Client: How does a nanobody grip a mostly helical surface where arginines crowd around exposed aromatic and leucine side chains? That is the problem on SufE, an Fe-S metabolism protein from Aliidiomarina.

Target: MTWPTADEIQTSLQQANGWEARYRLLLQWARHLTAEDLAERSNDNYVDGCEAAVWLDYTVKSDATLYFQADSESRLIRGLLVVLFAPLQNQTPATIANFDFNAWLTTCQLTHQLTPSRTNGLYQITLRAQALSRSLQP

Starting nanobody: QVQLVEYGGGSVQAGGYLRLSCVASGSWFSIVLTGWYRQAPGKERELVASISDEGITFYADSVKGRFTISRDNAKNTVYLQMNSLKPEDTAVYYCAARSDDSDDYNYWGQGTQVTVSS

Consultant: It has to accommodate both charge and hydrophobic surface. Every structure here, like every gain, loss or tie, is a computational estimate, not a measurement. Numbering runs sequentially along each chain. Changes are always in the binder, and each variant is compared with the parent, the best design so far.

Client: I'm curious whether Ser102Thr leaves the target bound more firmly than the starting design does.

Consultant: No, about as firmly, by prediction. Either side chain in this CDR3 position only grazes target Arg31, so the added methyl seems to have little to do. The parent stays.

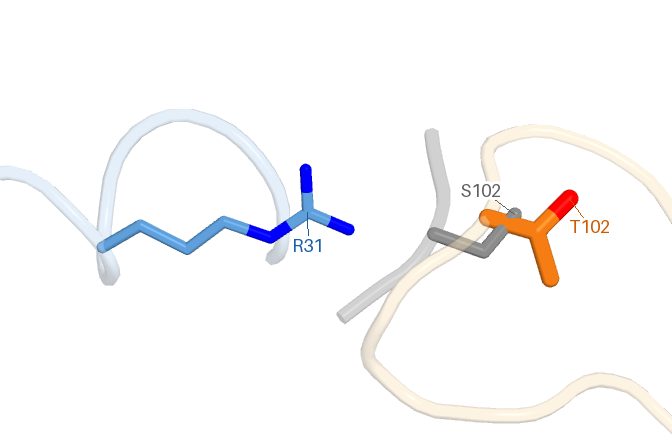
Ser102Thr beside target Arg31, with the old side chain gray, the new one orange and target residues blue. In every panel, a dashed line is a polar contact in that particular model; the text counts only contacts that most of the models share.

Client: Would Ser50Asn, Ser52Asn and Asp103Thr be a gain or a loss?

Consultant: A large predicted loss, with no reliable docking. In the parent, CDR2's Ser50 brushes target Glu20 and Ser52 rests on target Tyr23, while CDR3's Asp103 forms a salt bridge with target Arg31. Crowding or lost charge could be responsible.

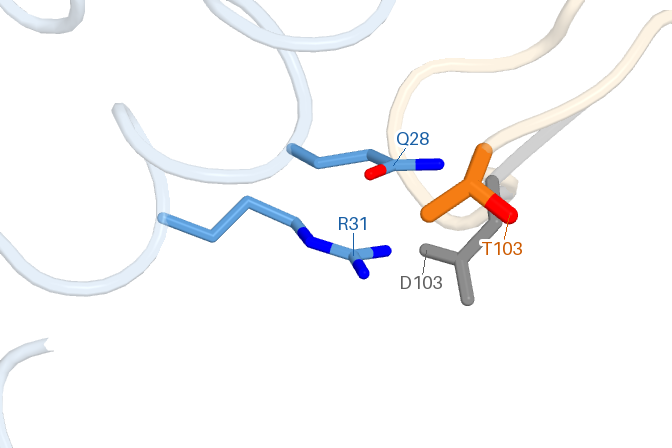
Asp103Thr near target Gln28 and Arg31, with the variant overlaid on the parent's pose.

Client: Does Ser52Gln alone impair binding?

Consultant: Yes, predicted binding is severely impaired, and no dependable pose emerges. Serine sits against the target's Tyr23 ring, where there is probably no room for a longer side chain.

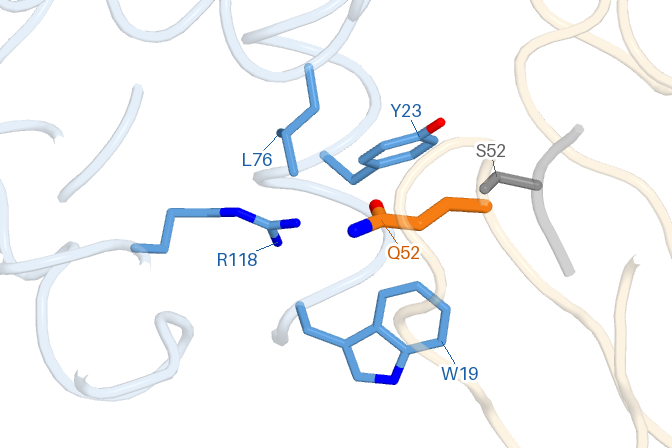
Ser52Gln with target Trp19, Tyr23, Leu76 and Arg118.

Client: Is the target held more firmly with Phe58Ser, Arg98Met and Asp104Gln?

Consultant: No, far less firmly in the prediction, with no settled pose. CDR2's Phe58 covered target Trp19, Glu20 and Tyr23. In CDR3, Arg98 lay against target Leu27 and Asp104 paired with target Arg24. A ring and two charges go at once, so blame can't be assigned.

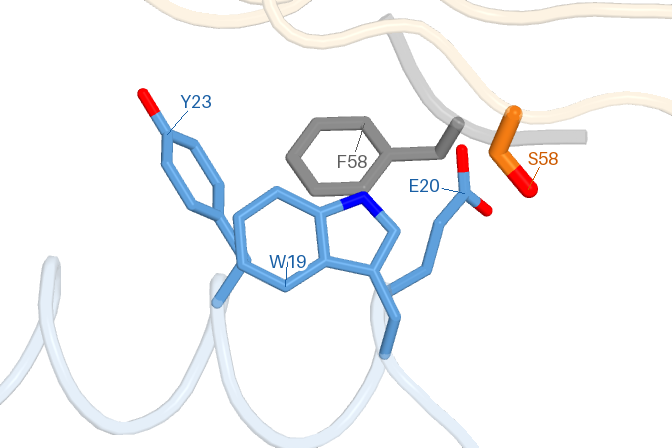
Phe58Ser with target Trp19, Glu20 and Tyr23.

Client: And Phe58Thr with Asp104Ser: gain or loss?

Consultant: A large computed loss, again without convincing docking. Arg98 is kept this time, which points toward the missing ring, the missing salt bridge to target Arg24, or both.

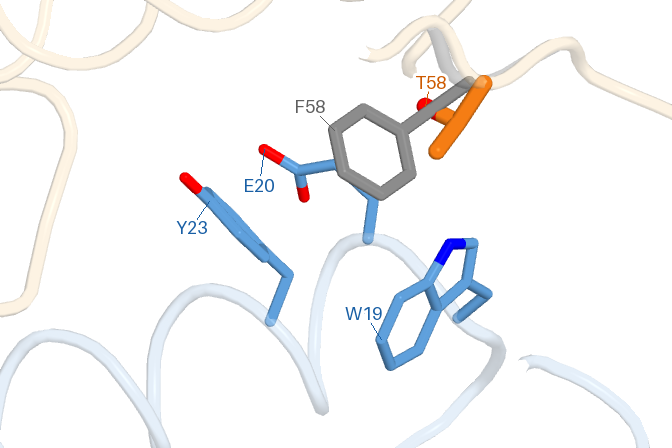
Phe58Thr near target Trp19, Glu20 and Tyr23, overlaid on the parent's pose.

Client: Does Arg98Thr impair binding?

Consultant: No, it improves predicted binding, and this becomes the parent. Threonine gives up arginine's contact with target Leu27 and makes no lasting one itself, while binder Glu54 now leans on target Arg75. Removing a positive charge near the target's arginines plausibly relieves repulsion.

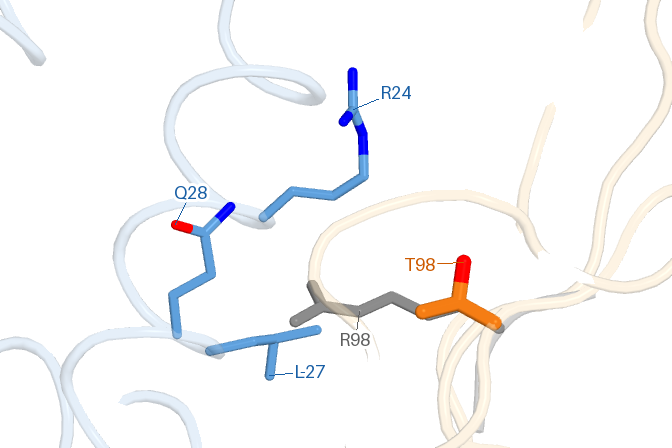
Arg98Thr with target Arg24, Leu27 and Gln28.

Client: Do Phe29Asp, Val32Ala and Ser99Thr give a firmer hold?

Consultant: Yes, firmer by prediction, and all three are carried forward. In CDR1, Phe29 had no stable contact, but Asp29 makes a backbone hydrogen bond with target Arg75. Ala32 keeps valine's contact with that arginine and adds target Leu27. Position 99 stays off the target. Binder Leu33 also reaches Leu27 and Ser52 hydrogen-bonds to target Tyr23, though some other contacts lapse. CDR1 may sit closer, but no change can be credited alone.

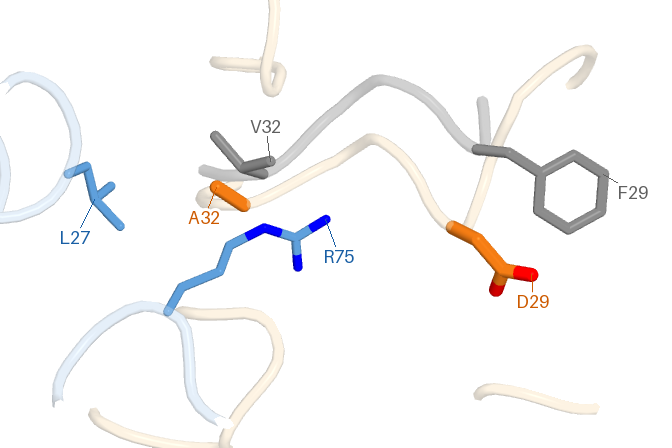
Val32Ala and Phe29Asp with target Leu27 and Arg75.

Client: Would Ala32Val with Ser52Thr be a gain or a loss?

Consultant: A large modelled loss. Thr52 still touches target Tyr23 but loses the hydrogen bond. Val32 and Leu33 lose target Leu27, and Asp29 lets go of target Arg75. Contacts recovered elsewhere apparently don't compensate; the branched side chains may prop the surfaces apart.

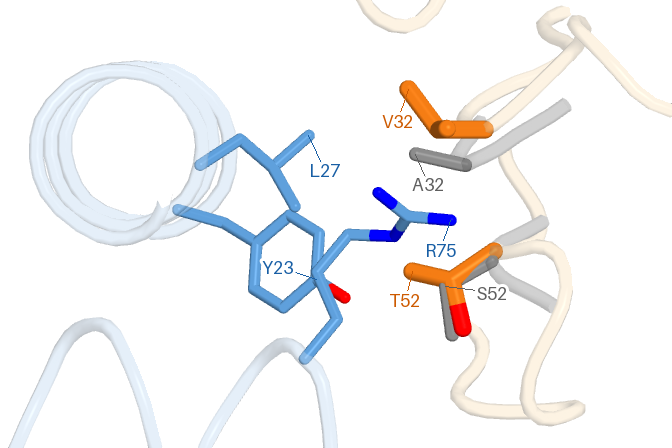
Ala32Val and Ser52Thr with target Tyr23, Leu27 and Arg75.

Client: Does Tyr105His impair binding?

Consultant: No, predicted binding is left about intact, and the parent stays. Both rings in this CDR3 position lie against target Arg24. Tyrosine's hydrogen bond to target Glu20 gives way to bonds from His105 and Thr98 to Arg24, seemingly an even trade.

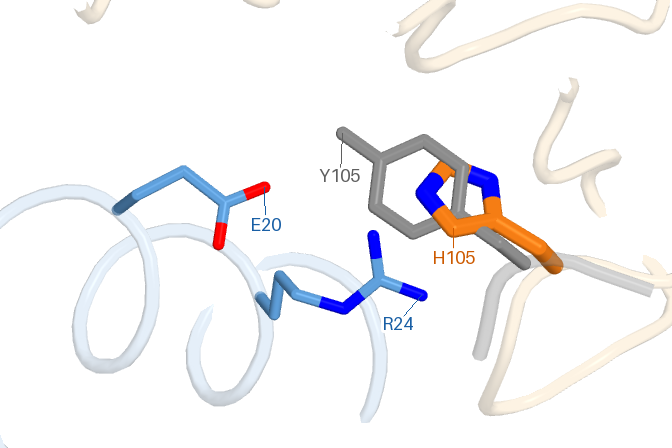
Tyr105His with target Glu20 and Arg24.

Client: Would Asp53Tyr and Ile56Phe hold the target more firmly?

Consultant: No, the predicted hold is far weaker, and the pose is uncertain. In CDR2, Asp53 formed a salt bridge with target Arg75, and Ile56 nestled against target Tyr23. The rings sacrifice that charge pair and may be too bulky.

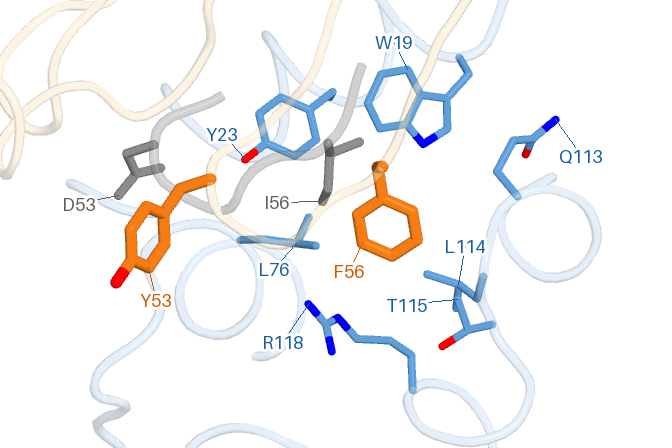
Ile56Phe and Asp53Tyr with target residues including Trp19, Tyr23, Leu76 and Arg118.

Client: Is Glu54Asp with Asn106Ser a gain or a loss?

Consultant: A predicted loss. CDR2's Glu54 hydrogen-bonds to target Ser74 and the backbone of Arg75 and Leu76, and pairs with target Arg118. Aspartate keeps only that salt bridge, and binder Ser52 loses its bond to target Tyr23. Neither residue at 106 engages the target, so shorter reach at 54 is the likelier cause.

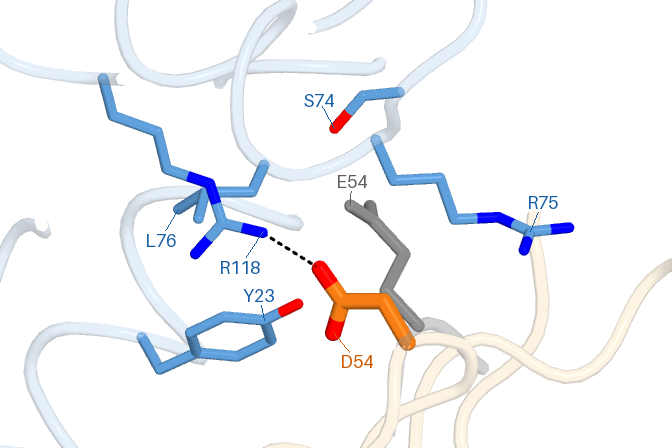
Glu54Asp with target Tyr23, Ser74, Arg75, Leu76 and Arg118.

Client: Do Thr34Ile and Thr98Ile impair binding?

Consultant: No, they improve computed binding, giving a new parent. Unlike threonine, Ile98 rests against target Arg24, probably along its hydrocarbon stem. A backbone hydrogen bond with target Arg31 shifts from binder Ser102 to Asp100. Position 34 in CDR1 has no lasting target contact either way, though it could help indirectly.

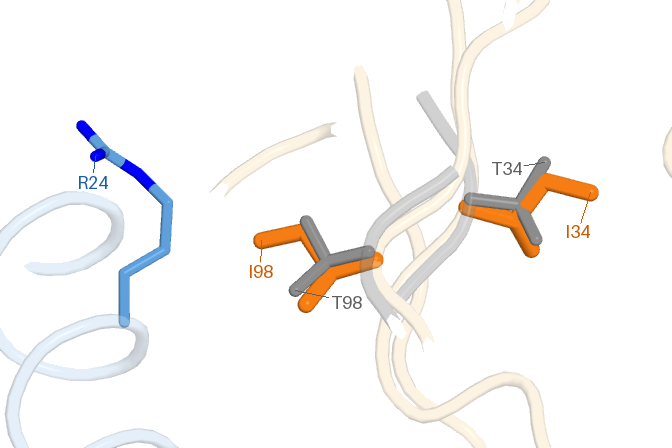
Thr98Ile and Thr34Ile with target Arg24.

Client: Does Ile98Asp leave the target bound more firmly?

Consultant: No, less firmly in the model. Aspartate gains a salt bridge with target Arg31 but abandons the packing on Arg24. Nonpolar contact seems worth more here than another charge pair.

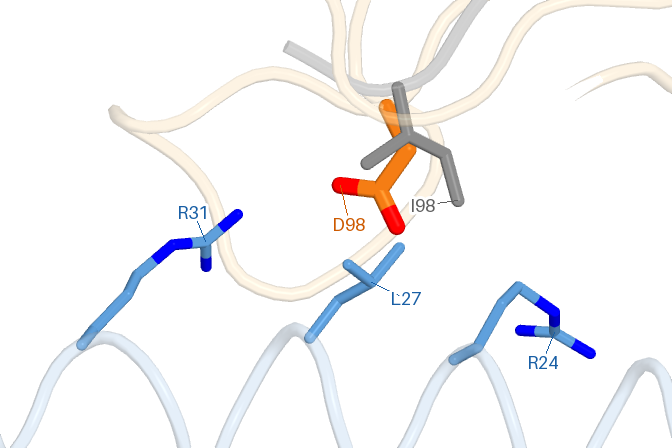
Ile98Asp with target Arg24, Leu27 and Arg31.

Client: Would Asp103Asn be a gain or a loss?

Consultant: Neither, by prediction, so the parent stays. Asparagine still touches target Gln28, though without the backbone hydrogen bond, and swaps the salt bridge to target Arg31 for a hydrogen bond. This charge appears dispensable.

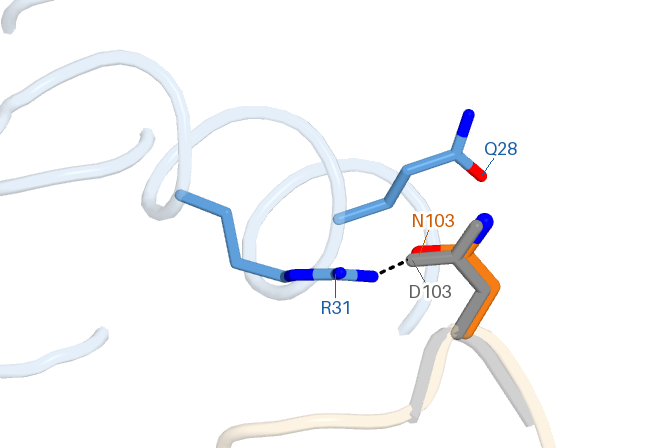
Asp103Asn with target Gln28 and Arg31.

Client: Do Ile56Leu and Phe58Val impair binding?

Consultant: Yes, predicted binding is badly impaired. Leu56 moves from target Tyr23 to Trp19, while Val58 keeps target Trp19 and Glu20 but no longer reaches Tyr23. Binder Leu33 also slips off target Leu27. Both replacements are hydrophobic, so shape probably matters, especially around that tyrosine.

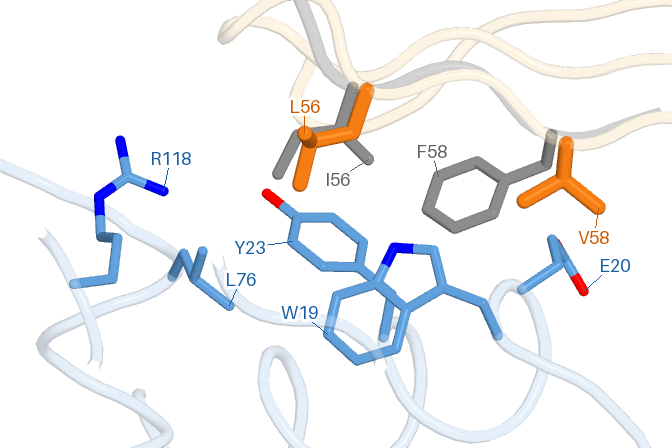
Phe58Val and Ile56Leu with target Trp19, Glu20, Tyr23, Leu76 and Arg118.

Client: Would Glu54Arg, Phe58Leu and Asp104Ile give a firmer hold?

Consultant: No, a far weaker predicted hold, with no trustworthy pose. Arg54 puts a positive charge where glutamate paired with target Arg118, Leu58 lacks the ring that covered target Trp19 and Tyr23, and Ile104 cannot form a salt bridge with target Arg24. Any of these could contribute.

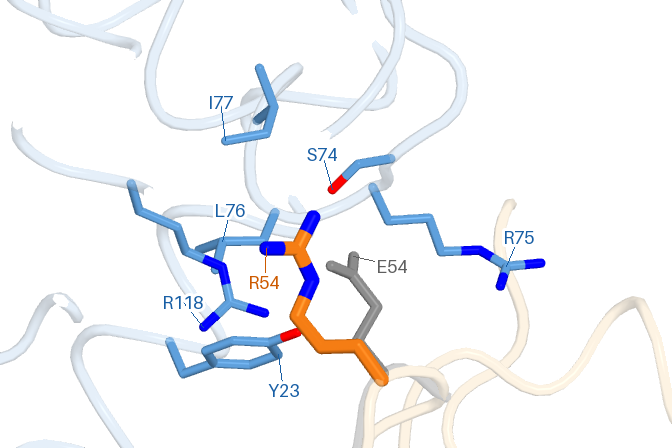
Glu54Arg overlaid on the parent's pose, near target residues including Ser74, Arg75, Leu76 and Arg118.

Client: Which design comes out best overall?

Consultant: The one carrying Phe29Asp, Val32Ala, Thr34Ile, Arg98Ile and Ser99Thr. Its predicted binding is far better than the start's, and its interface is confidently modelled.

Final nanobody: QVQLVEYGGGSVQAGGYLRLSCVASGSWDSIALIGWYRQAPGKERELVASISDEGITFYADSVKGRFTISRDNAKNTVYLQMNSLKPEDTAVYYCAAITDDSDDYNYWGQGTQVTVSS

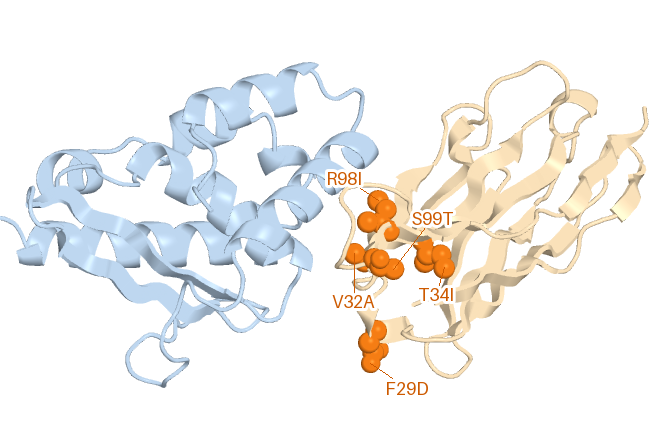
The final complex, with the target pale blue, the binder pale orange and side chains that differ from the start as orange spheres.

Client: So what does this target want from a binder?

Consultant: The predictions favor a close fit around target Tyr23, with small Ser52, branched Ile56 and aromatic Phe58. They also favor Ala32 and Leu33 against target Leu27, Asp29 beside Arg75, and nonpolar Ile98 against Arg24. Binder acids meet the target's arginines: Asp53 and Asp100 pair with Arg75, Asp104 with Arg24, and Glu54 with Arg118 while also reaching the loop at Ser74. Most of these preferences are inferred from grouped changes or contacts alone. Positions 102, 103 and 105 tolerate the conservative swaps tried.

Avoid enlarging residue 52 or putting either arginine or aspartate at 98. Be wary of shortening Glu54, losing the ring at 58 or stripping the acids at 53 and 104, since every variant that does so is predicted to bind less well.